A phenylalanine on a short helical stretch of the target, a DUF6036 domain-containing protein from Chloroflexota, sat amid aromatic side chains of the starting 72-residue minibinder.

Target: MKAVSKRSIQEFFERLGNQYPKNATLSLLGGGAMILLGSSRETLDVDYAGDDIHKNEFQIVIEKIARELGLEIEAVPIEHFVPLPEGSEQRRIHIGQYGNVHVYVFDPYSIALSKLDRGSDRDLDDLVFLLQQNHITLEELERITQEGLTHAGKYDFHPDILAHLQELRNRIK

Starting binder: MEELYERLYGQLPPELRDIFRDMYRQIVEAGKADVVIVKFFHSLIRKSYREGMSVSEVAELVERYTRKYLKQ

Structure prediction before any mutation:
Amino acid sequence: MKAVSKRSIQEFFERLGNQYPKNATLSLLGGGAMILLGSSRETLDVDYAGDDIHKNEFQIVIEKIARELGLEIEAVPIEHFVPLPEGSEQRRIHIGQYGNVHVYVFDPYSIALSKLDRGSDRDLDDLVFLLQQNHITLEELERITQEGLTHAGKYDFHPDILAHLQELRNRIK
Amino acid sequence: MEELYERLYGQLPPELRDIFRDMYRQIVEAGKADVVIVKFFHSLIRKSYREGMSVSEVAELVERYTRKYLKQ
């Protein structure tokens, strides 16, 4: 499996805009989002979300382009698995419009919460990147995390998420 | 759905197959099986293992995400 590059992600957007005839929103998550934000981190796949991810037509076009480009592309059902703190829709980062497809990087705080929740070494490195590039602040990330814990498991965080947060603090000192 | 499940199950290394099967049975029993969801879990299992999580760590992650999905 070939590592994903910024150029290959951009080629994917271009082909999607040429081949999908309807208005749609596509938002990147995971390692592909990190690459679009300027990270030198490698990833093996592209994670996406969008209003149309449950429509067969959208999925068929995406899967066809993925095969053409040799990319592994995965839909993320955000409503079930991604924390969506208040204001997440407004914090998405516009990348561009390709035909009728509007492309974004997903809310950096939603991305950050997902990574904090999982808390792997790679996830924590990505969090350091987001902090260093000022896409998120530690104060706001901590506030949102604590809010989620006090609202009766609003996001069903990993039981050790506060330990993950402490490890993040240690990495930025 | 069964054809998709069987294909994805067969693609997994043997040590991960019980994880996928247990997830699938739970969402089928709850009446919540969906193509996007099944593919998501398959990808979650494969990527987490490839990135160095142990079999038990992947199992814990998948069980937590399955419970999260089923609460809704």

That residue, the target's Phe81, touched binder Phe40, Phe41, Tyr65 and Tyr69. Nearby, basic side chains from the binder's third and fourth helices met target carboxylates. All structures and binding changes here were computed, and none was checked by measurement. Each step modified the parent sequence, the best binder up to that point.

## Step 1

With Phe40Leu/Ser43Gln/Lys47Arg/Tyr65Arg, predicted binding appeared greatly diminished. No reliable pose emerged, so the new contacts were unknown. Binder Phe40 and Tyr65 had both rested against target Phe81, and removing their rings plausibly cost nonpolar contact.

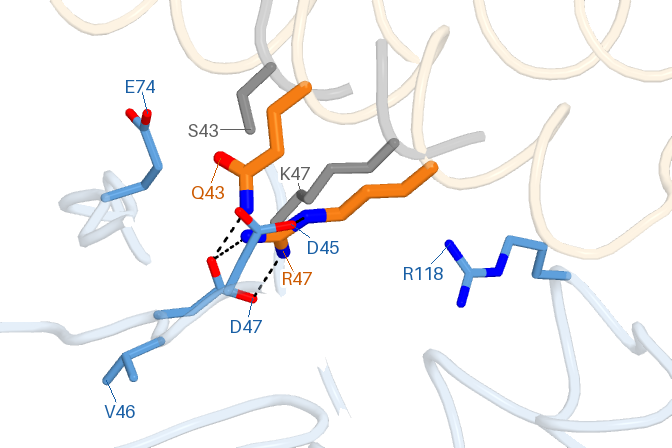
Lys47Arg and Ser43Gln near target Asp45, Asp47 and Glu74, with old side chains gray, new ones orange and target residues blue. Throughout, dashed lines are the polar contacts of just the one model drawn; the text follows the consensus of the predictions, so the two can differ.

## Step 2

After Phe40Lys/Lys68Met/Tyr69Thr/Gln72Thr, modelled binding was far worse than the parent's, and the binder could not be placed with confidence. Lysine brought charge to a position facing the target's nonpolar Pro77 and Phe81, while the other substitutions replaced partners of target His80, Phe81, Tyr155 and Asp156.

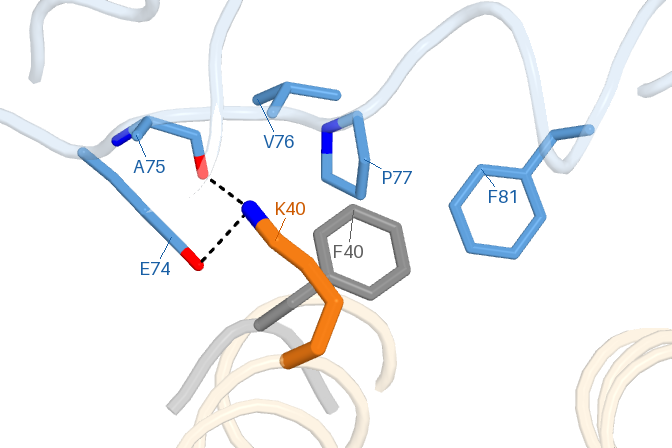
Phe40Lys beside target Val76, Pro77 and Phe81.

## Step 3

Introducing Phe40Leu/Lys71Leu lowered predicted binding. Binder Leu40 still touched target Phe81 but no longer Pro77, suggesting that it covered less of the patch than a ring. Leu71, in the binder's fourth helix, lay against target Lys154 and Asp156 but could not keep lysine's salt bridge to the aspartate.

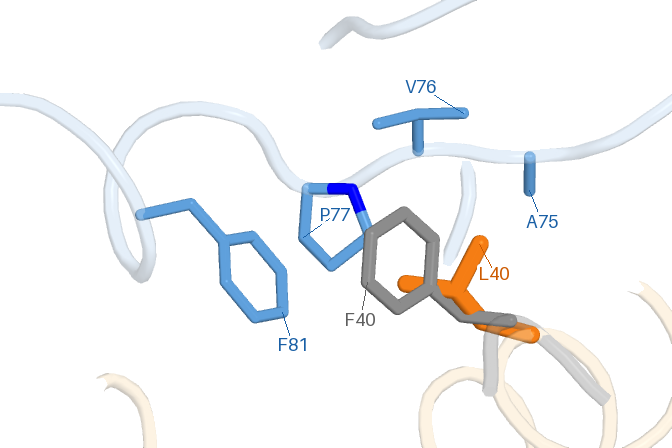
Phe40Leu with target Pro77 and Phe81.

## Step 4

In the presence of Glu51Ile/Arg64Glu/Lys71Ala/Gln72Asn, computed binding appeared much weaker, with no dependable pose. Binder Arg64 and Lys71 had paired with target Asp117 and Asp156, respectively. Removing both positive charges and placing a carboxylate near these acids probably contributed.

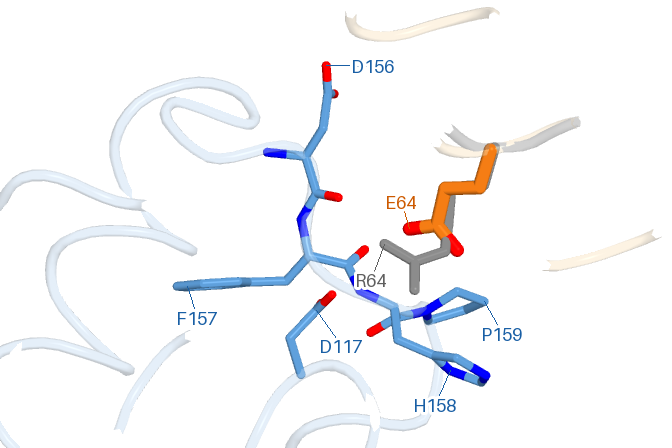
Arg64Glu, laid onto the earlier design's pose, near target Asp117, Asp156 and His158.

## Step 5

Following Arg50Met/Lys68Pro, predicted binding was worse than the parent's. Binder Met50 kept contact with target Leu44 but lost the salt bridge to target Glu72. Pro68 gave up lysine's contacts with target Tyr155 and Asp156 and only grazed His80. Lacking a backbone NH, proline may also have strained the fourth helix.

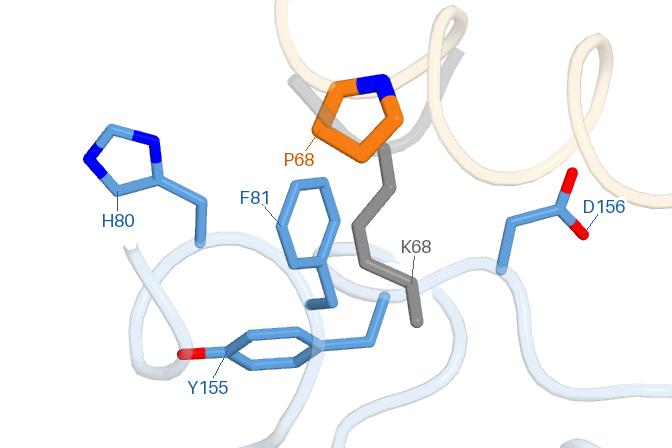
Lys68Pro near target His80, Tyr155 and Asp156.

## Step 6

Introducing Arg67Met/Lys68Arg raised predicted binding, and this variant became the parent sequence. Binder position 67 had no steady contact before or after. Where Lys68 had hydrogen-bonded to the backbone of target Tyr155, Arg68 bonded to the backbones of Phe81 and Asp156 and formed a salt bridge with Asp117. Its guanidinium, able to donate hydrogen bonds in several directions, was the likelier source of the gain.

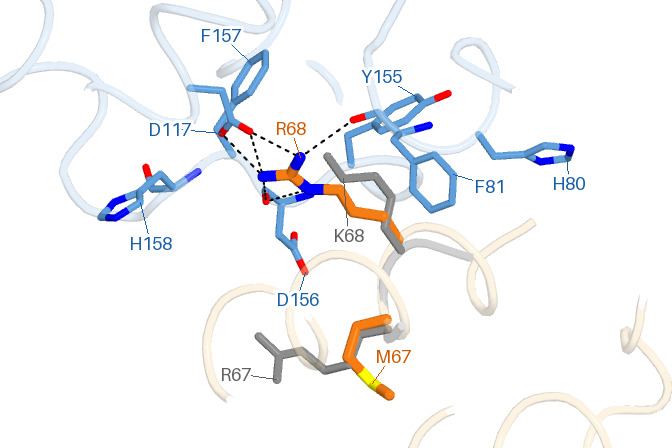
Lys68Arg and Arg67Met with target Phe81, Asp117, Tyr155 and Asp156.

## Step 7

With Asp34Asn/Arg46Glu/Arg50Met/Arg64Lys, modelled binding appeared diminished. Binder Arg46 had bridged target Glu72 and Glu74, whereas Glu46, sharing their charge, made no steady contact. Met50 also lost its pairing with Glu72, and Lys64 merely brushed target His158. The lost charge pairs offered the simplest explanation.

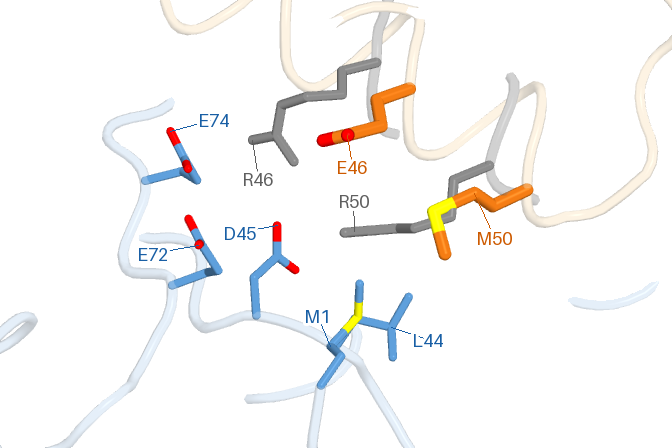
Arg50Met and Arg46Glu near target Leu44, Glu72 and Glu74.

## Step 8

After Phe40Tyr/Leu61Glu, predicted binding was better than the parent's, and both substitutions were carried forward. Binder Tyr40 covered target Val76, Pro77 and Phe81, as phenylalanine had in the parent. Position 61, previously without a steady contact, now formed a salt bridge to target Arg118, which also gained a hydrogen bond from binder Ser48. These polar contacts may have helped, though the added hydroxyl was not tested separately.

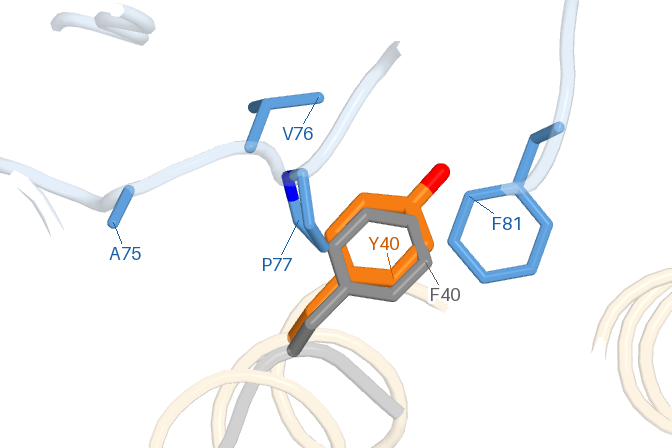
Phe40Tyr against target Val76, Pro77 and Phe81.

## Step 9

Introducing Tyr40Ile/Arg50Met sharply lowered computed binding. Binder Ile40 kept target Phe81 but lost Val76 and Pro77, again suggesting that the patch suited a broad ring. Salt bridges from binder position 50 to target Glu72 and from binder Arg46 to target Glu74 also disappeared.

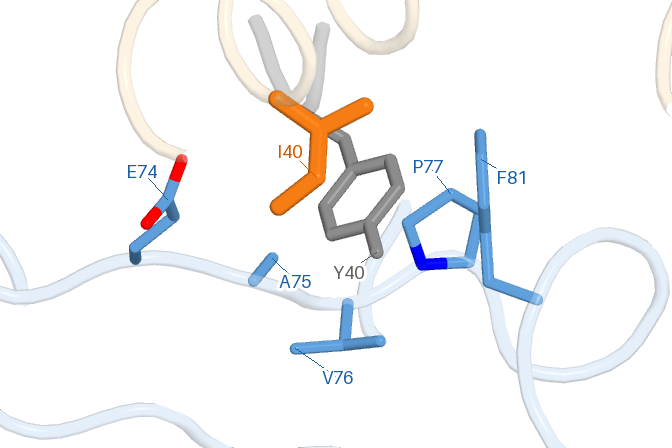
Tyr40Ile beside target Val76, Pro77 and Phe81.

## Step 10

In the presence of Arg68Ser/Gln72Leu, predicted binding appeared greatly reduced. Binder Ser68 still hydrogen-bonded to the backbone of target Asp156, but this short, neutral residue lost Asp117 and Phe81. At the binder's C-terminus, Leu72 lost glutamine's hydrogen bonds to target His80. Both polar anchors probably mattered.

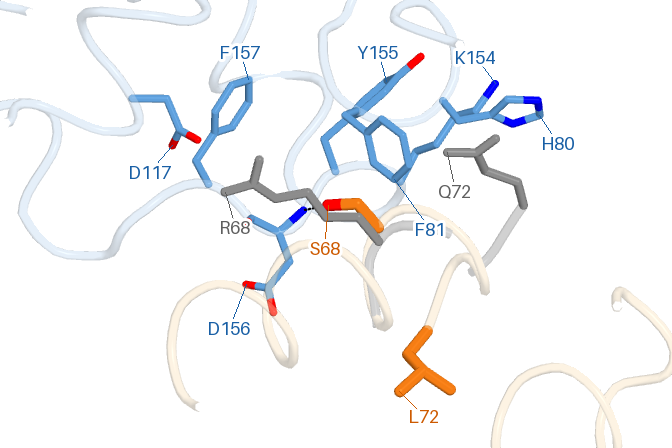
Arg68Ser and Gln72Leu with target His80, Phe81, Asp117 and Asp156.

## Step 11

Following Val36Ile/Phe41Trp, modelled binding was worse than the parent's. Binder Ile36 exchanged target Ile53 for Ala75 while keeping His54 and Pro77. Trp41 still touched target Phe81, but binder Tyr65 no longer did. The bulky indole may have crowded its neighbors, although the contacts did not settle the cause.

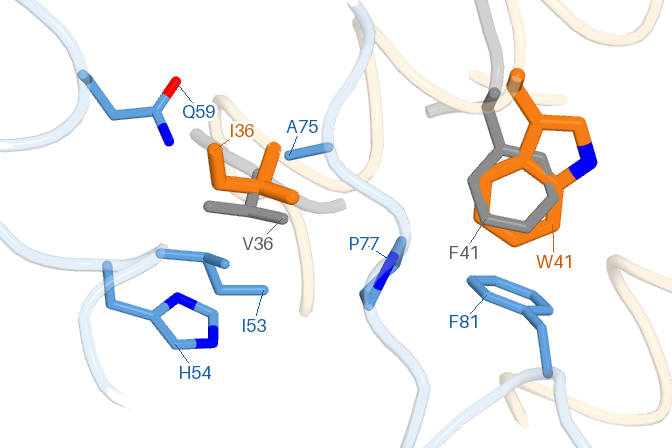
Val36Ile and Phe41Trp near target His54, Ala75, Pro77 and Phe81.

## Step 12

Introducing Pro14Glu/Val36Ile/Met53Phe/Tyr65Met raised predicted binding, giving a new parent sequence. In a binder loop, Met53 had only skimmed target Arg118, whereas Phe53 lay against Arg118 and Ser120. Aromatic faces suit arginine, so this was a plausible gain, even though binder Glu61 lost its salt bridge there.

Binder Met65 kept contact with target Phe81, Ile36 kept His54 and Pro77, and Glu14 had no steady contact. Val36Ile had now appeared in both outcomes, so its own effect remained unclear.

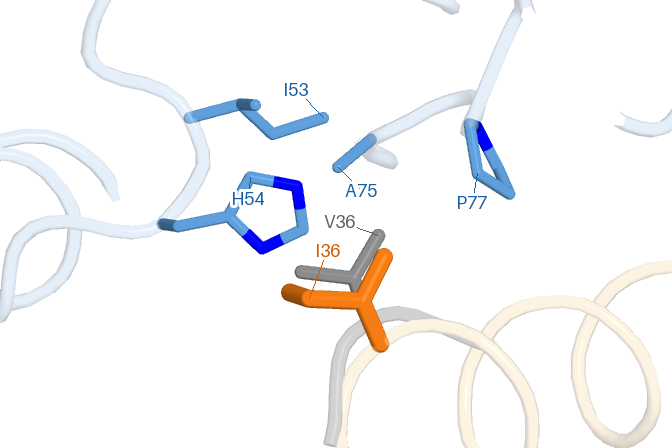
Val36Ile with target Ile53, His54 and Pro77.

## Step 13

With Tyr40Met/Phe41His/Glu61Asp/Arg64Pro, computed binding appeared severely diminished, and no trustworthy pose was found. Binder Tyr40 and Phe41 had both covered target Phe81. One lost its ring and the other became more polar, while proline removed a partner of target Asp117 and probably disturbed the fourth helix.

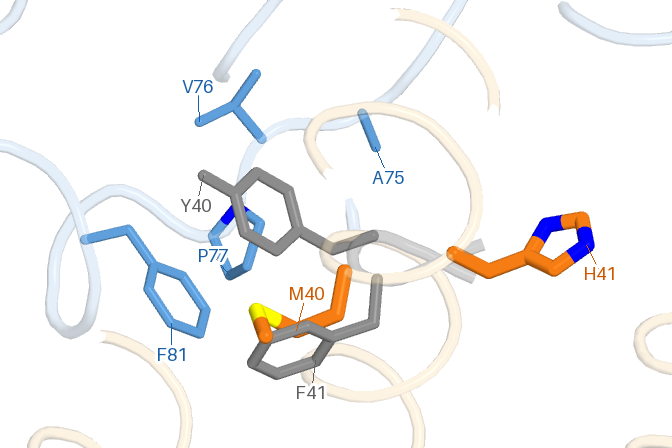
Tyr40Met and Phe41His, laid onto the earlier design's pose, near target Pro77 and Phe81.

## Step 14

After Arg50Tyr/Glu51Tyr/Glu61Ile/Arg64Gln, predicted binding was far worse than the parent's, and the binder's placement was uncertain. Binder Arg50, Glu51 and Arg64 had paired with target Glu72, Arg118 and Asp117, respectively. Neutral replacements could not form those salt bridges, a likely reason for the drop.

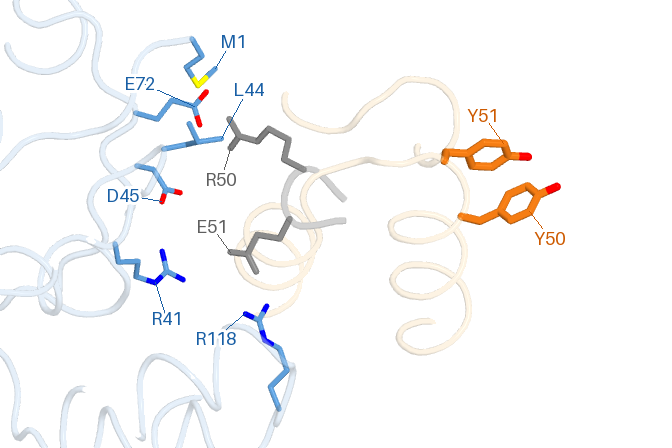
Arg50Tyr and Glu51Tyr, laid onto the earlier design's pose, near target Leu44, Glu72 and Arg118.

## Step 15

Introducing Lys47Arg/Arg64Lys lowered modelled binding. Binder Arg47 still paired with target Asp45 and Asp47, and binder Lys64 still met target Asp117 and His158. The contacts did not explain the loss, but preserving charge was evidently insufficient.

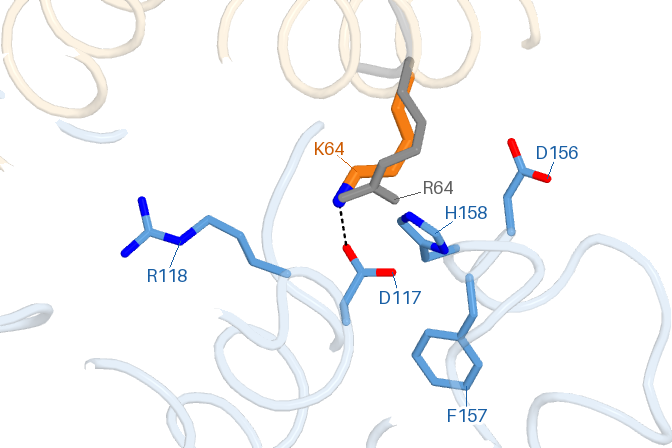
Arg64Lys beside target Asp117 and His158.

## Step 16

In the presence of Lys39Ser/Phe53Met/Glu61Asp/Arg68Ile, predicted binding appeared diminished. Binder Ser39 lost the salt bridge to target Glu63, while Met53 and Asp61 still touched target Arg118. Ile68 leaned on target Asp156 but could supply neither arginine's backbone hydrogen bonds nor its pairing with Asp117, which probably contributed.

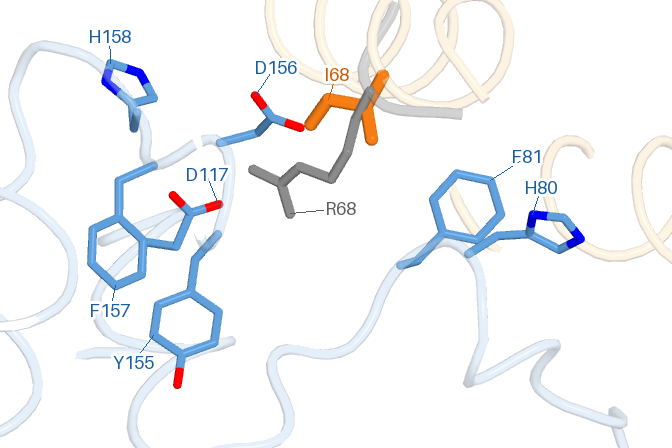
Arg68Ile with target Asp117, Tyr155 and Asp156.

## What the predictions favored

The best design came from step 12 and included the substitutions of steps 6 and 8. It was predicted to bind far better than the start, with a confidently modelled interface.

Final binder: MEELYERLYGQLPEELRDIFRDMYRQIVEAGKADVIIVKYFHSLIRKSYREGFSVSEVAEEVERMTMRYLKQ

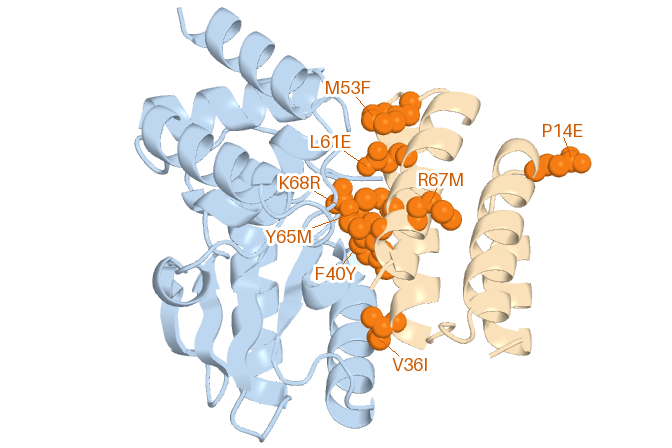
The whole final complex, with the target pale blue, the binder pale orange and side chains differing from the start as orange spheres.

Because substitutions always came in groups, preferences at single positions remained inferences. Over target Val76, Pro77 and Phe81, the predictions favored an aromatic ring at binder position 40, supported by largely nonpolar side chains at 36, 37, 41, 65 and 69.

Around that patch, they favored positive binder residues facing target acids: Lys39 for Glu63, Arg46 and Arg50 for Glu72 and its surroundings, Lys47 for Asp45 and Asp47, and Arg64, Arg68 and Lys71 for Asp117 and Asp156. Arginine at 68 also reached the target backbone, as Gln72 did at target His80. Target Arg118 suited different partners, the binder's acidic Glu51 and Glu61 and aromatic Phe53.

The predictions argued against variants that lost the ring at 40, enlarged 41 to tryptophan, replaced Arg64 even with lysine, put proline in the fourth helix, or presented neutral or acidic side chains to the target's carboxylates.